The target is a bacterial single-stranded DNA-binding protein: MGLNRVILTGNLTADPELRYTQTGQARTRFNIAVDRQYRDREGKLQRETTFVPIVVWGPQAESCANYLQKGRMVAVDGRLRIDTFETQEGERRKVVEVVAQRVEFLGPRPEGVEAEEEPIERPGPEPEPEPEEEIPF

The starting binder is a nanobody (VHH): QWQLVESGGGLVQAGGSLRLSCTASGFSRPINVMGWYRQTAGNEREWVAIISSGGFTSYADSVKGRFTISRDNAKNTVYLQMNSLKPEDTAVYYCMAKLDGEKPGDLYWGQGTPVTVSS

In silico complex, binder last:
């Protein structure tokens, strides 16, 4: 019995994907970009972006698919799920996702907010769990 | 008992497409992750793609944009749509399953389905 809670705000990187199981349970999946700003030791403003995969089940999944689109900001209240697996040869992979308990739709992102977009030295990473995580130990 | 049954392998010309499927049955607990690995003679199995029960996917760089993994949780079936196939994709393709709550090394494997891509 433990505490597992993740609270995030961020913008969708693409339109949500909605699917249904054969029993009619809805599942919606999307990634959000979560920005972080800080000043380094020289006082220069730096930006980091973390891409977080979000899964939503049930009736809320349908609402997300119907009302969200690329660029929309949301608040996500959910739990972190990590599942790790390793082959006999020692190749290790993991799946990381946030299973949303609640998704709040926030106001539209203003189109004029482009001046603070450039991450220093960082290309836009792909939103996926990282393959190839060889654990030396 | 438990089974992972692959199908859909075969011979195809370069540039062609194949769709692999793998159906899981008889497992004692829910399957959280399913995926595909491949192997050529004399080499270790190579990761291709994985998908979680929540639909999160990940792909090896060599197949991104060409292969698509999908999953039907109600049928415990995973699919691999392989497009724009290259001779380098020739291998035996193995289905993999990881059960919810089991140790990282407790993986289940199918028998493999051969795929040959001719030039």
């Amino acid at each position: 019995m433990g505490l597992n809670r993740v609270i995030l705000t961020g913008n969708l990187t693409a339109d949500p994907e909605l699917r249904y199981t054969q029993t009619g349970q809805a599942r919606t999946r999307f990634n959000i970009a979560v920005d972080r700003q800080y000043r380094d030791r020289e006082g220069k403003l730096q930006r980091e972006t973390t891409f977080v995969p979000i899964v939503v089940w049930g009736p809320q999944a349908e609402s997300c698919a119907n009302y969200l689109q690329k660029g929309r900001m949301v608040a996500v209240d959910g739990r972190l799920r990590i599942d790790t697996f390793e082959t006999q040869e020692g190749e290790r992979r993991k799946v990381v996702e946030v299973v949303a308990q609640r998704v709040e739709f926030l106001g539209p992102r203003p189109e004029g907010v482009e001046a603070e977009e450039e991450p220093i030295e960082r290309p836009g990473p792909e939103p996926e769990p990282e393959p190839e995580e060889e654990i030396p130990f | 008992q438990w089974q992972l049954v692959e199908s859909g392998g075969g011979l195809v010309q370069a540039g062609g497409s194949l769709r692999l499927s793998c159906t899981a049955s008889g497992f004692s607990r829910p399957i959280n992750v399913m995926g595909w690995y491949r192997q050529t003679a004399g080499n270790e199995r190579e990761w291709v793609a994985i998908i979680s029960s929540g639909g999160f996917t990940s792909y090896a760089d060599s197949v991104k944009g060409r292969f698509t993994i999908s999953r039907d949780n109600a049928k415990n079936t995973v699919y691999l749509q392989m497009n724009s196939l290259k001779p380098e994709d020739t291998a035996v393709y193995y289905c993999m399953a990881k059960l919810d709550g089991e140790k990282p090394g407790d993986l289940y494997w199918g028998q493999g389905t051969p795929v040959t891509v001719s030039s």

The site considered here lies mostly on the target's β-strands, where nonpolar side chains (V55, W57, F85, V95) sit among charged ones (R27, R29, R81, D83, R93, E97). Residues are numbered sequentially along each chain, not by an antibody scheme. All structures and outcomes below are computed predictions, and none has been checked by experiment.

The first design makes G54P and F56Y in the binder's CDR2. Think of the pair as a predicted downgrade to binding. Proline restricts a flexible backbone and tyrosine adds a hydroxyl to the ring, but neither this variant nor the start can be placed reliably on the target, so contacts offer no explanation.

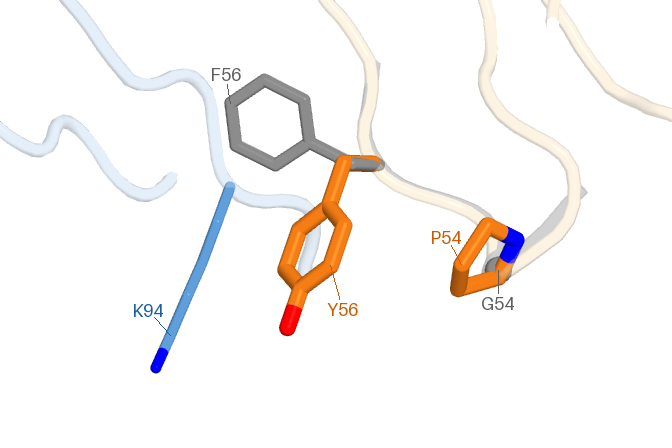
G54P and F56Y near target K94, with the old binder laid onto the new pose; old side chains are gray, new ones orange and target residues blue. These views use one predicted model apiece and draw its polar contacts as dashes; the text counts only contacts that most of the models share.

Again from the start, F56Y is combined with K98R and E102S in CDR3. The modelled grip of this variant loosens. The CDR3 mutations keep a positive charge and remove a negative one, and the binding position remains uncertain.

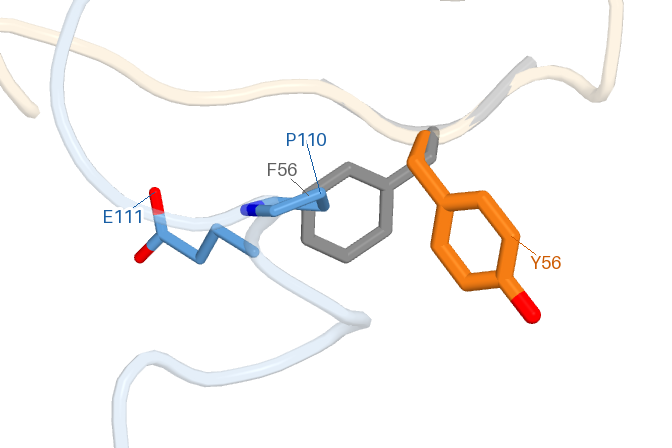
F56Y with target P110 and E111, the old binder overlaid on the new pose.

G54M with K98M is expected to weaken binding relative to the start. Flexible, nonpolar methionines replace a CDR2 glycine and a CDR3 charge without producing a defined interface.

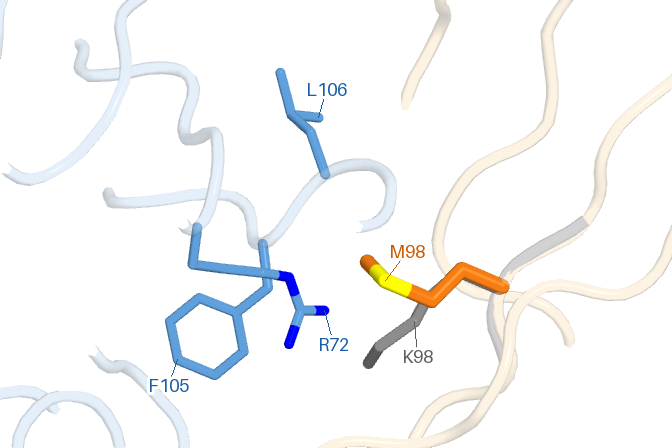
K98M with target R72, F105 and L106, the old binder overlaid on the new pose.

The next design pairs F56Y with P104I, and the prediction marks it as a downgrade from the start. Losing proline may make CDR3 floppier, but there is no dependable complex against which to check that idea.

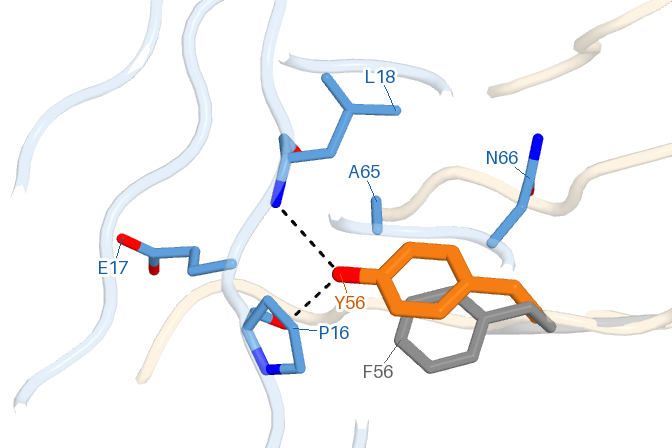
F56Y with target P16, E17, L18, A65 and N66, the old binder overlaid on the new pose.

With G54R, K98N and L107S, the predicted grip is looser than that of the start. A positive charge effectively moves from CDR3 to CDR2, and a CDR3 leucine gives way to a small polar residue. Their partners on the target are unresolved.

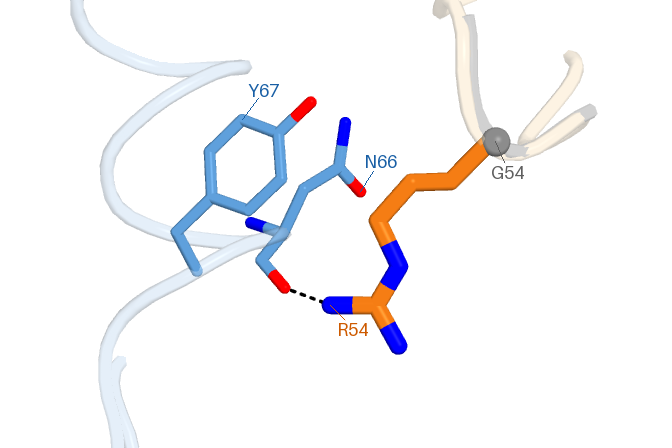
G54R with target N66 and Y67, the old binder overlaid on the new pose.

S53I and S58R together are expected to weaken binding. Small CDR2 serines become a branched hydrocarbon and a long cation, again with no settled placement. The start remains the best design so far.

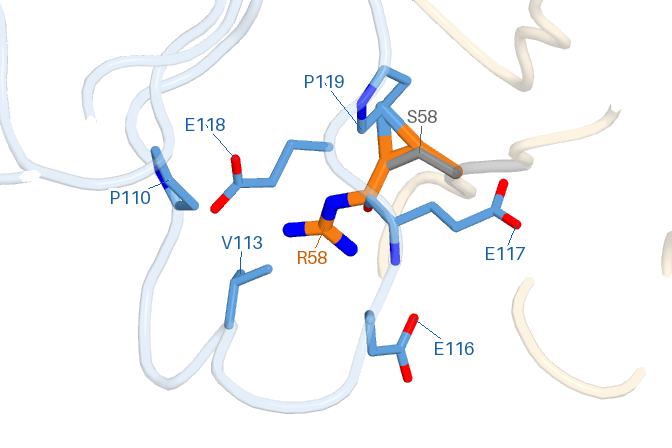
S58R with target P110, V113 and E116 to P119, the old binder overlaid on the new pose.

Think of F56T with S58D, both in CDR2, as a predicted upgrade to binding. The binder now takes a defined position, in which its T56 hydrogen-bonds to target R29 and E97 and rests against target V95. Threonine offers both a hydroxyl and a methyl group, which plausibly suits this mixed surface better than a phenyl ring. Binder D58 makes no persistent contact here, though the two mutations are not tested separately. Both are carried forward.

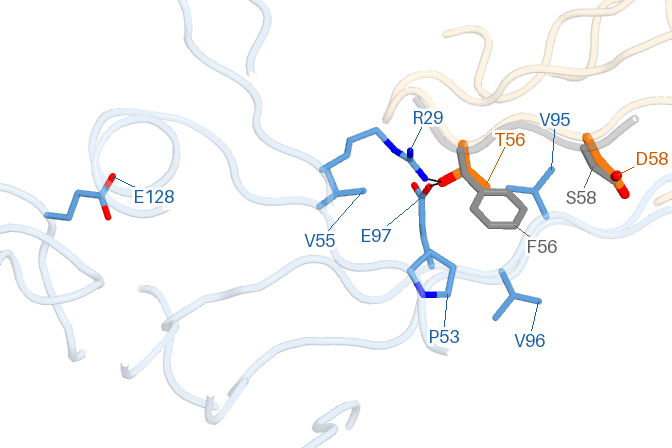
F56T and S58D with target residues including R29, P53, V95 and E97.

When G54L is added in CDR2, the modelled grip tightens greatly. The glycine engages target R27 and R29 through backbone hydrogen bonds alone. As the pose shifts, leucine keeps the bond to R27, loses that to R29, and lays its side chain against target V55, R81 and E97. The gain probably comes from covering surface that glycine leaves bare, since even charged residues have hydrocarbon stems that a leucine can lean on. This becomes the best design so far.

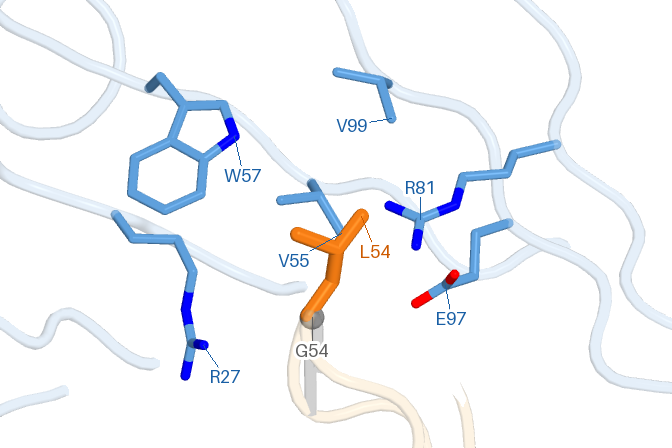
G54L with target R27, V55, W57, R81, E97 and V99, the old binder overlaid on the new pose.

V33L in CDR1, with I50L and Y59F in CDR2, is expected to improve binding. Binder position 33 keeps its contact with target D83 and F85, position 50 keeps F85, and both now reach target V95. Binder position 59 stays peripheral, grazing target R93 in place of the target's tail. The pose shifts, so that framework Y37 hydrogen-bonds to the backbone of target E86 and framework W47 meets target F85. These gains apparently outweigh some lost packing elsewhere and the approach of binder E44 to the like-charged target E89. All three mutations are kept.

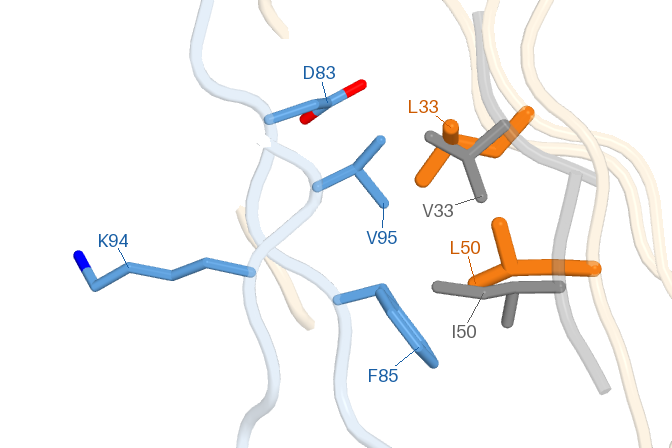
V33L and I50L with target D83, F85, K94 and V95.

Think of S52K with P104T as a severe predicted downgrade. In the best design so far, CDR2 S52 hydrogen-bonds to target E97, while CDR3 P104 nestles against target T84, F85 and R92 and pairs its backbone with that of target E86. The variant has no reliable placement at all. Lysine may be too long for the serine's niche despite its complementary charge, or CDR3 may need the stiffness of proline.

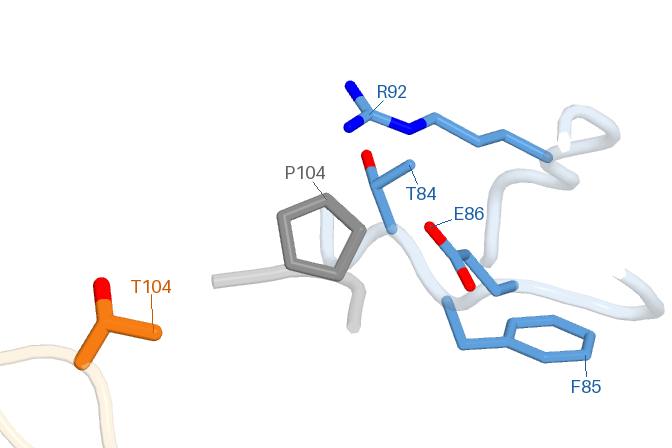
P104T with target T84, F85, E86 and R92, the variant overlaid on the earlier pose.

The computed grip of the N32L, T56E and F59S variant loosens sharply, and its binding position becomes uncertain. Leucine cannot reproduce the side-chain hydrogen bonds from CDR1 N32 to target R81 and D83. Glutamate at binder position 56 would put a negative charge beside target E97, a partner of the threonine. Either seems a likelier cause than losing the glancing touch of binder F59 on target R93, but the effects cannot be separated.

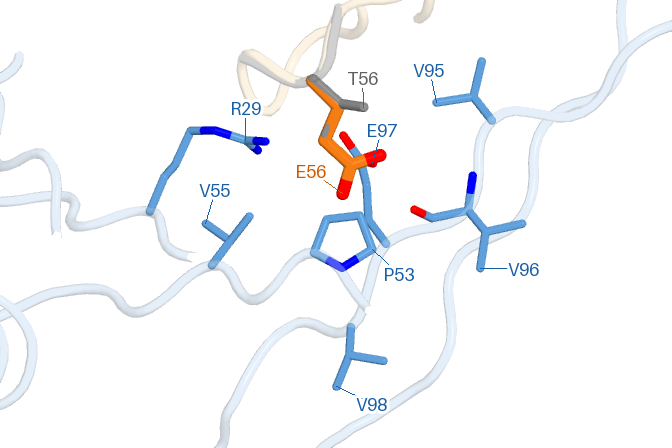
T56E with target residues including R29, V95 and E97, the variant overlaid on the earlier pose.

L50V with F59I is expected to improve binding. The shorter binder V50 still touches target F85 but gives up V95, and binder I59 has no lasting contact where phenylalanine brushed target R93. Elsewhere, binder T56 trades packing against target E97 for P53, and binder K64 no longer lies near target R93. Relief of that repulsion may help, but the contacts do not clearly explain the gain. This is now the best design so far.

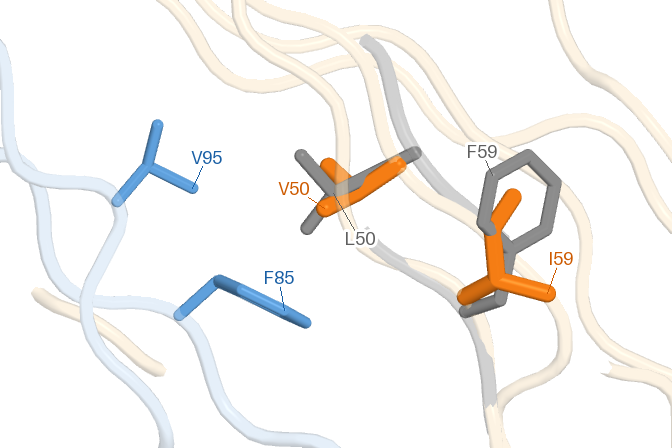
L50V and F59I with target F85 and V95, the old binder overlaid on the new pose.

Think of L33V, which restores the original CDR1 residue, as a predicted downgrade. Valine still meets target D83 and F85 but falls short of V95. The pose shifts, binder Y37 loses its bond to the target E86 backbone, and binder W47 leaves target F85. Because this mutation stands alone, it suggests that leucine's extra reach helps both locally and in seating the framework. Binder L33 stays.

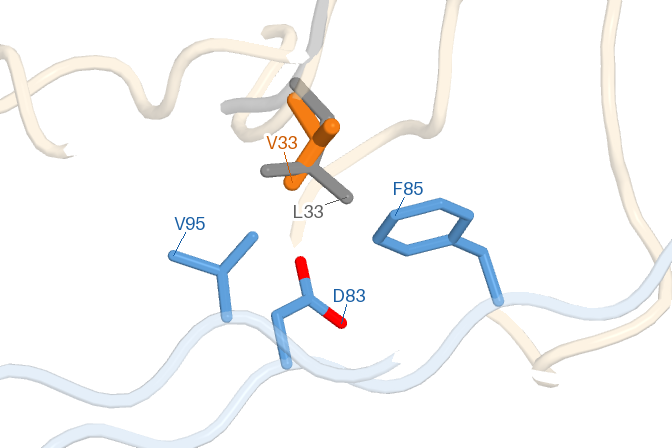
L33V with target D83, F85 and V95.

With N32E, S53R and P104L, one in each CDR, the predicted grip becomes far looser. Binder E32 exchanges asparagine's hydrogen bonds for a salt bridge to target R81, but sits close to the acidic target D83 and E97. Binder R53 brings a positive charge to target R81, where serine made a hydrogen bond. Binder L104 retains proline's packing partners but not its backbone bond to target E86, and binder L54 loses touch with target W57. Repulsion among these interleaved charges is a plausible part of the cost.

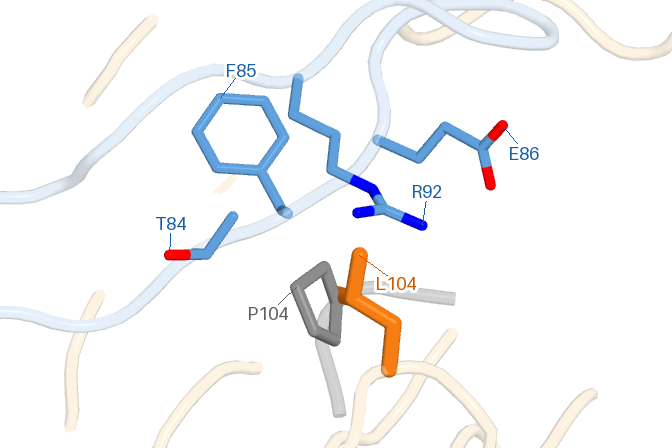
P104L with target T84, F85, E86 and R92.

V50F with T56Y is expected to weaken binding greatly. Binder F50 extends beyond target F85 to R93 and V95, while binder Y56 lies against target P53, V95 and E97 but lacks threonine's hydrogen bonds to R29 and E97. The pose shifts, parting binder Y37 from target E86 and binder W47 from target F85. The rings may be too bulky for the earlier fit, and new contacts elsewhere apparently do not compensate.

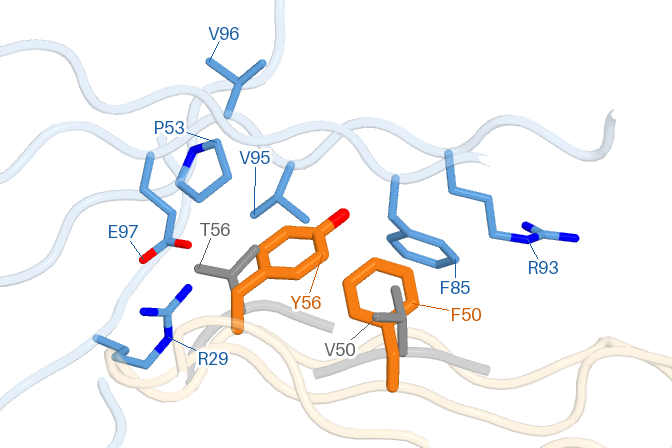
V50F and T56Y with target residues including R29, P53, F85, R93, V95 and E97.

Think of P30Q with G55A as roughly neutral for predicted binding. Binder position 30, in CDR1, has no regular target partner in either form. In CDR2, alanine only skims target R27 and R29, losing glycine's backbone bond to R29, while binder L54 loses its bond to R27. The contacts do not explain why this costs so little, and neither mutation is kept.

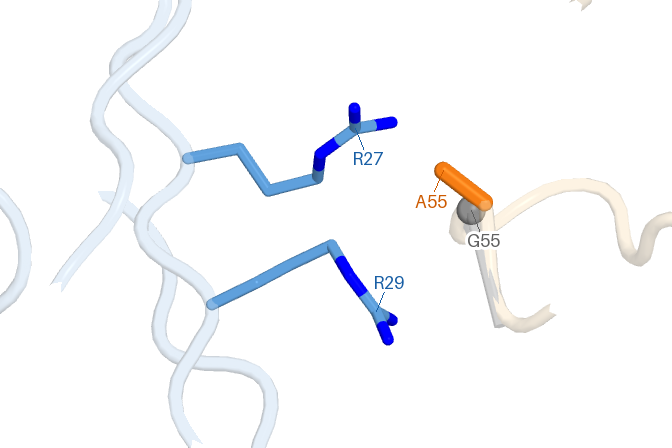
G55A with target R27 and R29.

The best design overall carries V33L, I50V, G54L, F56T, S58D and Y59I, and is predicted to bind far better than the start, through a confidently modelled interface: QWQLVESGGGLVQAGGSLRLSCTASGFSRPINLMGWYRQTAGNEREWVAVISSLGTTDIADSVKGRFTISRDNAKNTVYLQMNSLKPEDTAVYYCMAKLDGEKPGDLYWGQGTPVTVSS

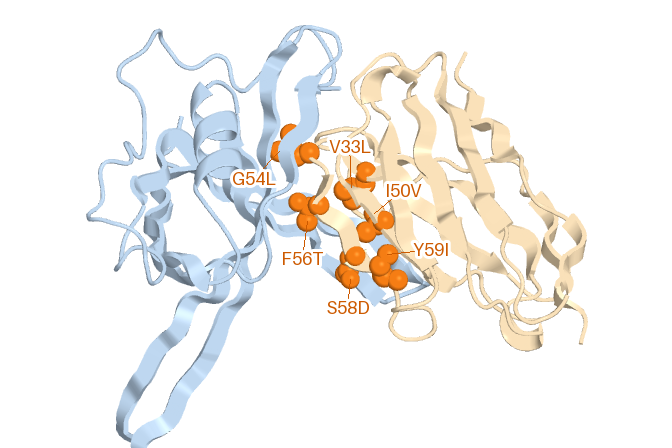
The whole final complex, with the target pale blue, the binder pale orange and the side chains that differ from the start as orange spheres.

For this target, the predictions favor aliphatic side chains of the appropriate reach beside small, neutral hydrogen-bonding ones. The clearest preferences are leucine at binder position 54, over target V55, W57, R81 and E97, and leucine at position 33, spanning target F85 and V95. Combined mutations also support a modest aliphatic residue at binder position 50, threonine at 56, and retention of N32, S52, S53 and P104. In the final model, binder Y37 and W47 hold the target strand around E86, and binder D58, K98 and D100 form salt bridges with target R93, D83 and R81 respectively, although no variant isolates their contributions.

The predictions disfavor shortening binder L33, as well as combinations that put aromatic rings at positions 50 and 56, replace P104, or bring charges to positions 32, 52, 53 or 56. Where the target's acids and bases lie so close together, a charge that attracts one is liable to repel its neighbor.